Biochemist: This site mixes exposed hydrocarbon with acidic and basic side chains, so a binder has to cover greasy patches without stranding the charges beside them. The target is a plasmid stabilization protein from Rhodoplanes: MASGRPKLLWSPEAERDLGDVYDHVAAAGSPKAATHVLISIDQACRRLIDYPHKGPSREELAPDLRSIVVHPYVIFYRPTDIAIEIVRVLHGRRDIDAIFGEP

The starting binder is an 87-residue miniprotein: EEEEEEEGLTEEERRRKRRRRRILRRLLDFWLMARRIKQKRENGEEVSEEEEKELEEFKKDLEEEFREFGPEDPELRDAFEEIMALD

In silico complex, binder last:
């Protein structure tokens, strides 16, 4: 039985994705917008602790993968009994299939 | 090769843009560190006194830097304030 609250864990790739999001938004728009996007993504991920299955399944991309949207970004994550693993944070217009490396 | 939209800018304006970009990168680095430390606490993991001290020193260094040239860039100032208010 899941008896405790799951930990929120960020993969190294997801943290790098945050940096890319920040750089892109700051260069294309404003520093305030870039900061706001990072804060919004962080807040959405934290809510997954209480609602691990909020996002729809994305099994077509990878086992146990789920996603939520913080416009225009899609956050890919994997809930387990002990953790919410943030796997990637990608712009919705990106070639998501290529990024997940389908053979 | 990056865009050089600096073709019509003065040397002073170019210098200001580079400084702004550098500061934005430091803001991101601070945010990532603060976020990781906060996440460790929420995960029930221990945060060392050294990690807390490093974060506080980074914060103070950034505050001092912004005091000197943050008023010249209102959007950079706004970004700084939002990051520093997150606790």
């Amino acid at each position: 039985m899941a008896s405790g609250r799951p930990k929120l864990l960020w993969s190294p790739e997801a943290e790098r994705d945050l940096g890319d999001v920040y750089d892109h938004v700051a260069a294309a728009g404003s520093p305030k917008a870039a900061t706001h996007v990072l804060i919004s993504i962080d807040q959405a991920c934290r809510r997954l602790i209480d609602y691990p299955h909020k996002g729809p399944s994305r099994e077509e991309l990878a086992p146990d993968l789920r996603s939520i949207v913080v416009h225009p970004y899609v956050i890919f994550y994997r809930p387990t009994d002990i953790a919410i693993e943030i796997v990637r944070v990608l712009h919705g217009r990106r070639d998501i299939d290529a990024i997940f490396g389908e053979p | 090769e990056e865009e050089e939209e600096e073709e019509g800018l003065t040397e002073e304006e170019r210098r200001r843009k580079r400084r702004r970009r550098r500061i934005l990168r430091r803001l991101l680095d601070f945010w990532l560190m603060a976020r990781r430390i906060k996440q460790k606490r929420e995960n029930g993991e221990e945060v060392s006194e050294e990690e807390e001290k490093e974060l506080e020193e980074f914060k103070k260094d950034l505050e001092e830097e912004f005091r000197e040239f943050g008023p010249e860039d209102p959007e950079l100032r706004d970004a700084f304030e939002e990051i520093m208010a997150l606790d």

Structural biologist: Its first and third helices face the target. Every structure and binding outcome here is a computer prediction, not a measurement.

Biochemist: With serine in place of the binder's Glu75 and threonine in place of Ile83, is it predicted to become less sticky?

Structural biologist: No, stickier. Ser75, in the third helix, still touches target Pro31 and adds a hydrogen bond to the backbone of Lys32, while Thr83 only grazes target Thr35. Elsewhere, binder Arg36 pairs with target Glu15, and binder Arg35 loses its salt bridge to target Asp42. The new hydrogen bond may help, though neither replacement is tested alone. This becomes the working design.

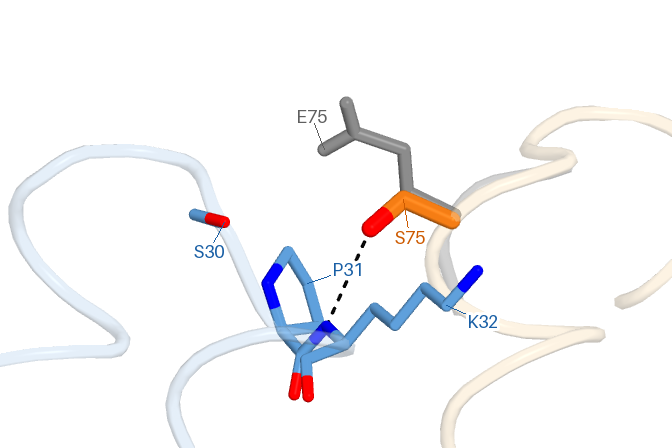
Serine in place of Glu75 near target Ser30, Pro31 and Lys32, with the old side chain gray, the new one orange and target residues blue. Here and below, any dashes link polar atoms that lie close in one sampled model; the discussion ignores those that don't recur across predictions.

Biochemist: Is predicted binding lower or higher with asparagine in place of Arg35 and phenylalanine in place of Ala79?

Structural biologist: Much lower, with no reliable bound arrangement. Arg35, in the first helix, lies against target Trp10 and Asp42 and pairs with Glu15; Ala79 sits against target Pro31. Asparagine lacks arginine's reach and charge, and phenylalanine may be too bulky.

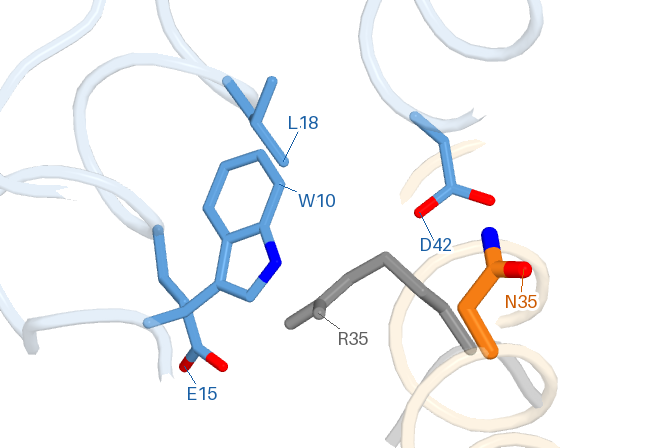
Asparagine in place of Arg35, overlaid on the earlier pose beside target Trp10, Glu15, Leu18 and Asp42.

Biochemist: Should we expect a downgrade from histidine in place of Arg36?

Structural biologist: Yes, a large one. The salt bridge to target Glu15 disappears, as does binder Asn43's hydrogen bond to the backbone of target Leu8. Histidine, shorter and mostly neutral, makes no lasting contact, which suggests that reach and charge matter here.

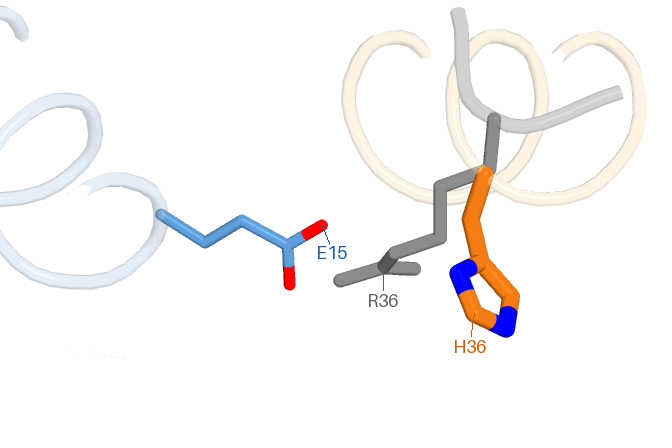
Histidine in place of Arg36, with target Glu15.

Biochemist: Do methionine in place of Gln39 and aspartate in place of Ser75 reduce predicted stickiness?

Structural biologist: Yes. Met39 keeps the contact with target Leu8 and adds Trp10. Asp75 touches target Ser30 and Pro31 but loses the backbone hydrogen bond, which may outweigh the extra packing.

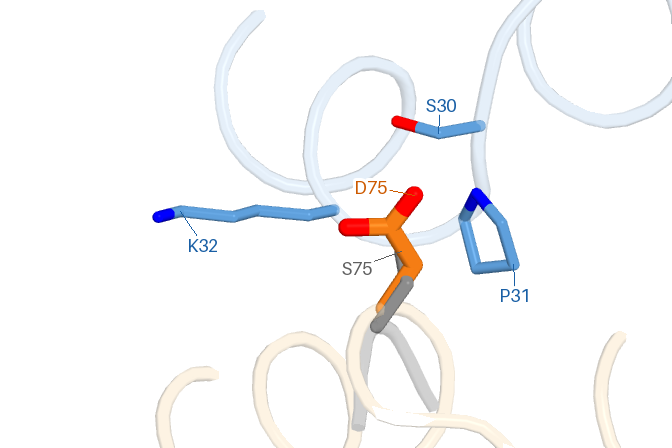
Aspartate in place of Ser75 near target Ser30, Pro31 and Lys32.

Biochemist: Which way does modelled binding move with histidine in place of Arg35 and tryptophan in place of Thr83?

Structural biologist: Sharply down, and no dependable complex emerges. Histidine probably cannot reproduce arginine's bridge to target Glu15, while tryptophan brings a large ring where threonine just brushes target Thr35. Either could be responsible.

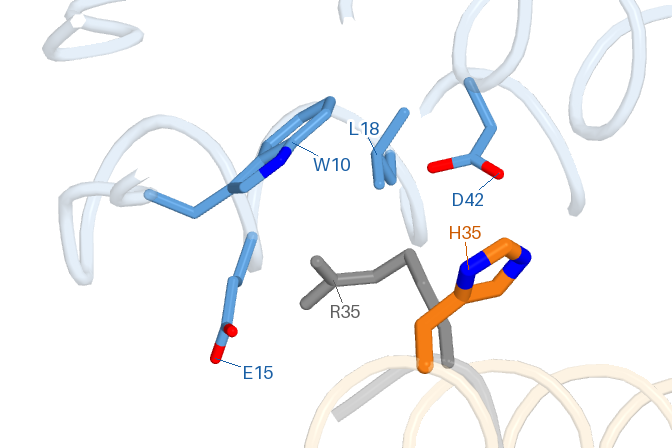
Histidine in place of Arg35, overlaid on the earlier pose beside target Trp10, Glu15, Leu18 and Asp42.

Biochemist: Are leucine in place of Met33 and glutamate in place of Asp61 a predicted downgrade?

Structural biologist: No, essentially a lateral move. Both are conservative, and neither position keeps steady contact with the target before or after. The working design stands.

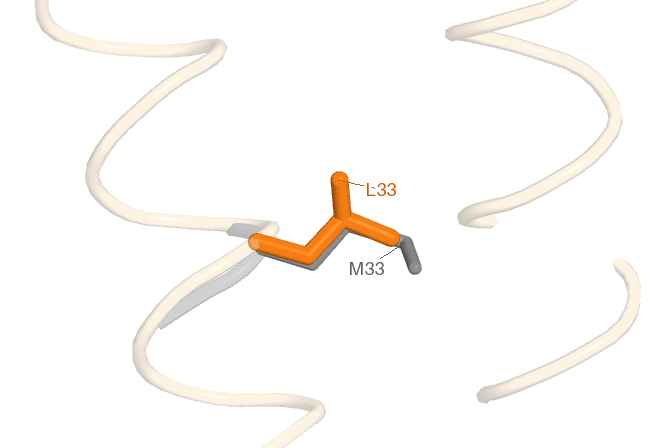
Leucine in place of Met33, with no target residue near enough to draw.

Biochemist: With lysine in place of Gln39 and glutamine in place of Ala79, is the modelled binder less sticky?

Structural biologist: Yes, far less, and its placement becomes uncertain. Lysine puts a charge where glutamine rests on target Leu8, and the longer side chain at 79 may crowd target Pro31.

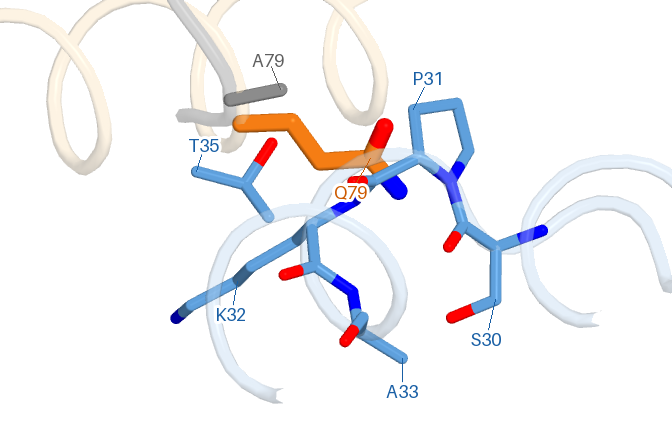
Glutamine in place of Ala79, overlaid on the earlier pose near target Ser30, Pro31, Lys32, Ala33 and Thr35.

Biochemist: Is predicted binding lower or higher with aspartate in place of Arg20 and alanine in place of Arg25?

Structural biologist: Far lower, without a trustworthy binding geometry. In the working design, Arg20 leans on target Pro31 and Arg25 pairs with target Asp23. Losing both long, positive side chains plausibly loosens this end of the first helix.

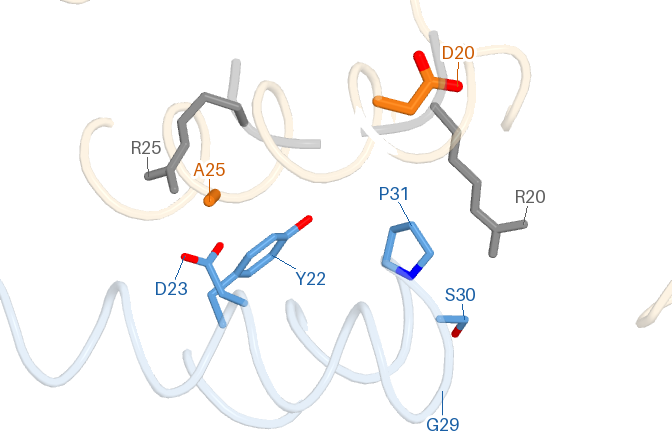
Alanine in place of Arg25 and aspartate in place of Arg20, with target Tyr22, Asp23, Gly29, Ser30 and Pro31.

Biochemist: Would methionine in place of Glu82 be a computed downgrade?

Structural biologist: No, an upgrade. Glutamate only skims target Lys32, Thr35, His36 and Ile39, whereas methionine settles against Thr35, His36 and Ile39. A flexible, nonpolar side chain seems to suit this partly greasy helix face. Met82 joins the working design.

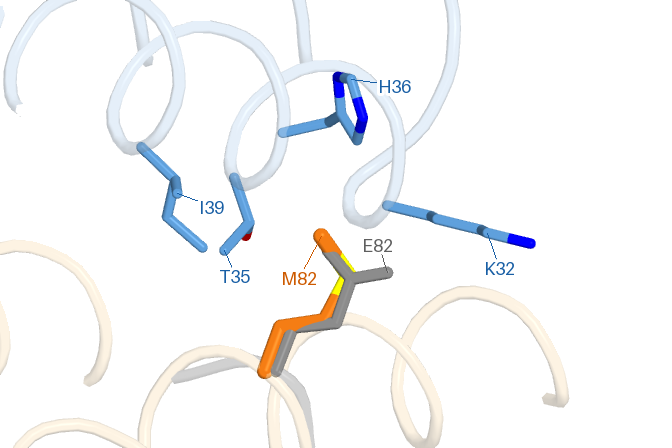
Methionine in place of Glu82 beside target Lys32, Thr35, His36 and Ile39.

Biochemist: Do glycine in place of Leu28 and serine in place of Ala79 make it less sticky in the model?

Structural biologist: No, stickier. Position 28 trades packing against target Gly19 and Tyr22 for a backbone hydrogen bond to Tyr22. Binder Leu24 also bonds to that tyrosine through its backbone and reaches target Ala26. Ser79 stays against target Pro31 and adds a hydrogen bond to Thr35. Small residues may allow a closer fit, though the credit cannot be divided. Both are carried forward.

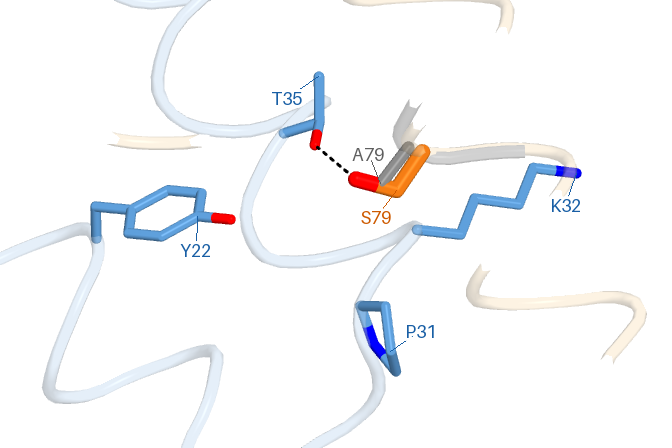
Serine in place of Ala79 near target Tyr22, Pro31, Lys32 and Thr35.

Biochemist: Does predicted binding fall or rise with valine in place of Leu24 and aspartate in place of Glu45?

Structural biologist: Neither; it is essentially the same. Val24 loses target Ala26 but retains Tyr22 and Pro31, and Asp45, in a loop, preserves the salt bridge to target Lys7. The working design stays unchanged.

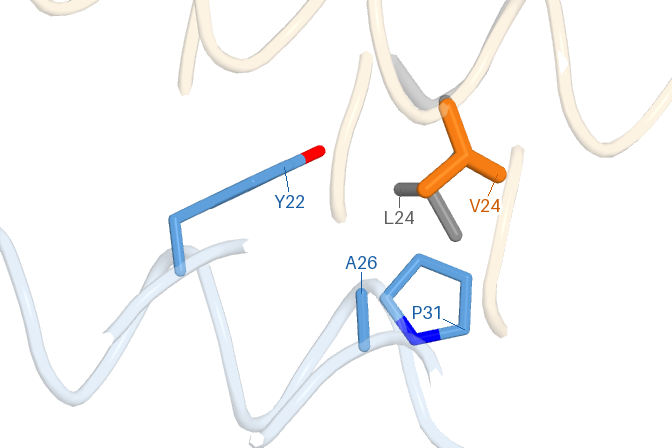
Valine in place of Leu24 beside target Tyr22, Ala26 and Pro31.

Biochemist: Should aspartate in place of Glu42 and histidine in place of Phe69 count as a predicted downgrade?

Structural biologist: Yes. Yet binder Asp42 still pairs with target Arg46, and position 69, in the second helix, has no steady target contact either way. The contacts don't explain this loss.

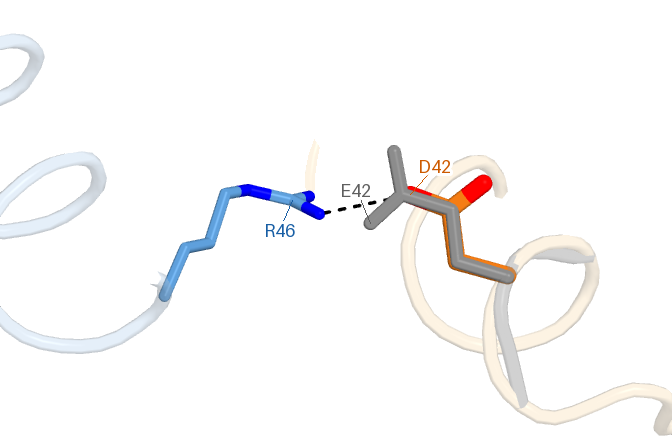
Aspartate in place of Glu42, with target Arg46.

Biochemist: Does expected stickiness drop with valine in place of Leu24 and tyrosine in place of Trp31?

Structural biologist: No, it is about equal. Val24 again loses target Ala26. Tyr31 covers target Leu38 and Ile39 as tryptophan does, and hydrogen-bonds to Asp42. Binder Arg35 switches its salt bridge from target Glu15 to Asp42. These trades may cancel, and neither replacement is kept.

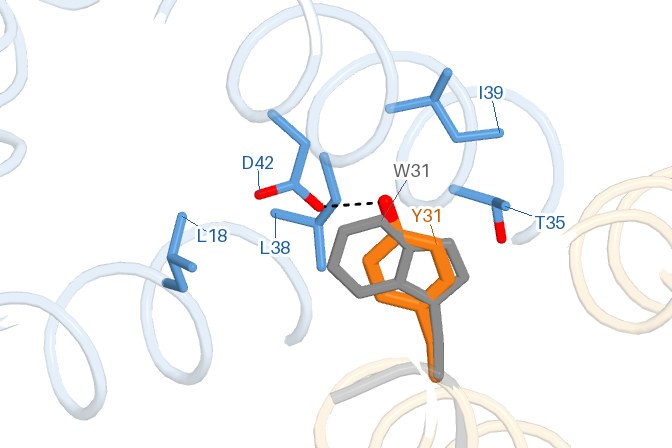
Tyrosine in place of Trp31 near target Leu18, Thr35, Leu38, Ile39 and Asp42.

Biochemist: Is modelled binding lower or higher with lysine in place of Asp29 and tyrosine in place of Trp31?

Structural biologist: Lower. Tyr31 makes the same contacts as in the previous design, and binder Arg35 switches partners again. That casts suspicion on the charge reversal at 29, but neither residue there holds a target contact, so any effect is presumably indirect.

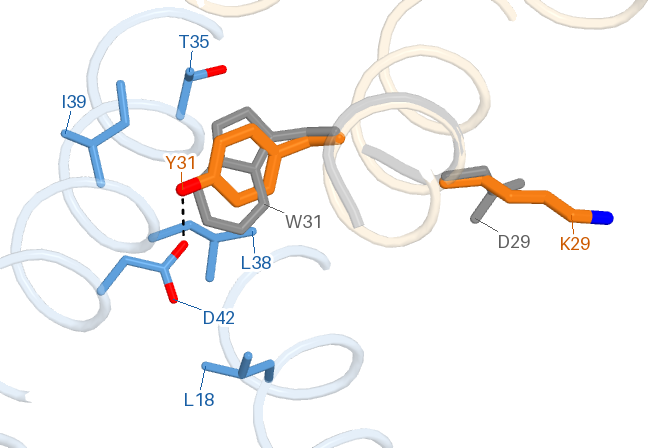
Tyrosine in place of Trp31 and lysine in place of Asp29, with target Leu18, Thr35, Leu38, Ile39 and Asp42.

Biochemist: Do the predictions mark lysine in place of Arg35 and alanine in place of Ser75 as a downgrade?

Structural biologist: Yes. Lys35 still lies against target Trp10 and Asp42 but misses Glu15, and Ala75 has no hydroxyl for the backbone of target Lys32. Binder Arg20 and Leu24 also lose packing. Either missing polar link could contribute.

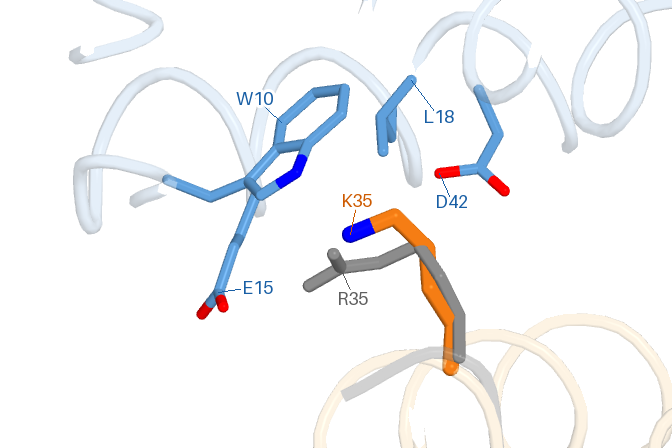
Lysine in place of Arg35 beside target Trp10, Glu15, Leu18 and Asp42.

Biochemist: With tryptophan in place of Glu42 and isoleucine in place of Ser75, is the binder predicted to be less sticky?

Structural biologist: Yes, much less. Trp42 rests on target Arg5, forfeiting the salt bridge to Arg46. Ile75 touches target Pro31 but lacks serine's hydrogen bond, and binder Arg20 and Leu24 again lose packing. Nonpolar bulk apparently does not repay the lost polar contacts.

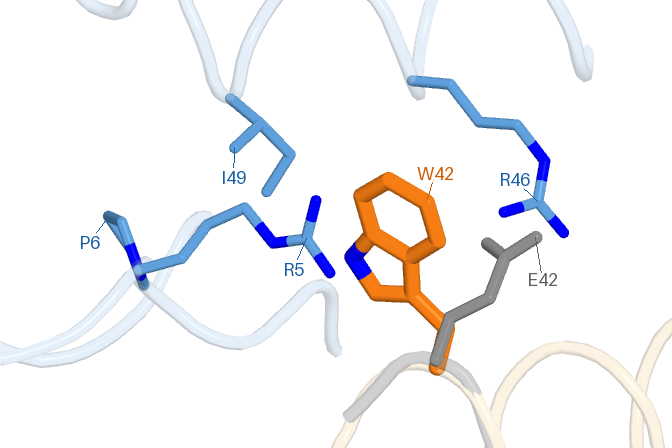
Tryptophan in place of Glu42 near target Arg5, Pro6, Arg46 and Ile49.

Biochemist: Which design comes out best overall?

Structural biologist: The working design with Gly28, Ser75, Ser79, Met82 and Thr83, predicted to bind far better than the start, with a confidently modelled interface: EEEEEEEGLTEEERRRKRRRRRILRRLGDFWLMARRIKQKRENGEEVSEEEEKELEEFKKDLEEEFREFGPEDPSLRDSFEMTMALD

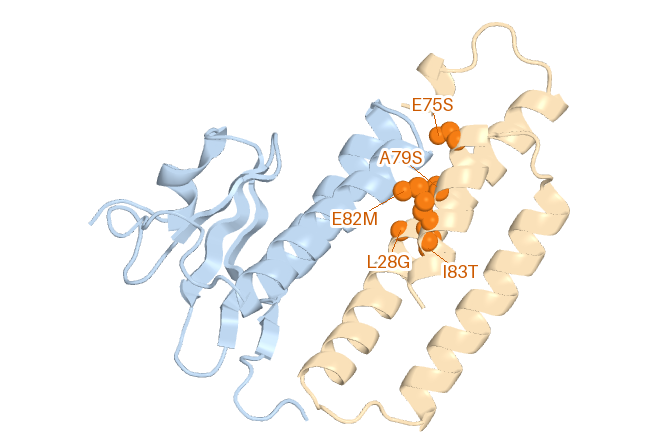
The whole final complex, with the target pale blue, the binder pale orange and side chains that differ from the start as orange spheres.

Biochemist: What does this target want from a binder?

Structural biologist: Along the first helix, the predictions favor an aromatic at 31 over target Leu38 and Ile39, arginine at 35 by target Trp10, Glu15 and Asp42, and glutamate at 42 opposite target Arg46. They also favor keeping Arg20, Arg25 and Arg36, although the salt bridges of the last two are not evident in the final model. Binder Gln39 and Asn43 meet the target strand at Leu8, and an acid at 45 pairs with target Lys7.

Around target Tyr22 and Pro31, they favor leucine or valine at 24, glycine at 28 and small hydrogen-bonding serines at 75 and 79, with methionine at 82 covering target Thr35, His36 and Ile39. They argue against shortening the interface arginines, putting bulk at 79, or giving up the hydroxyl at 75 or the charge at 42. Most of these preferences come from paired replacements; only Met82 and Arg36 are assessed on their own.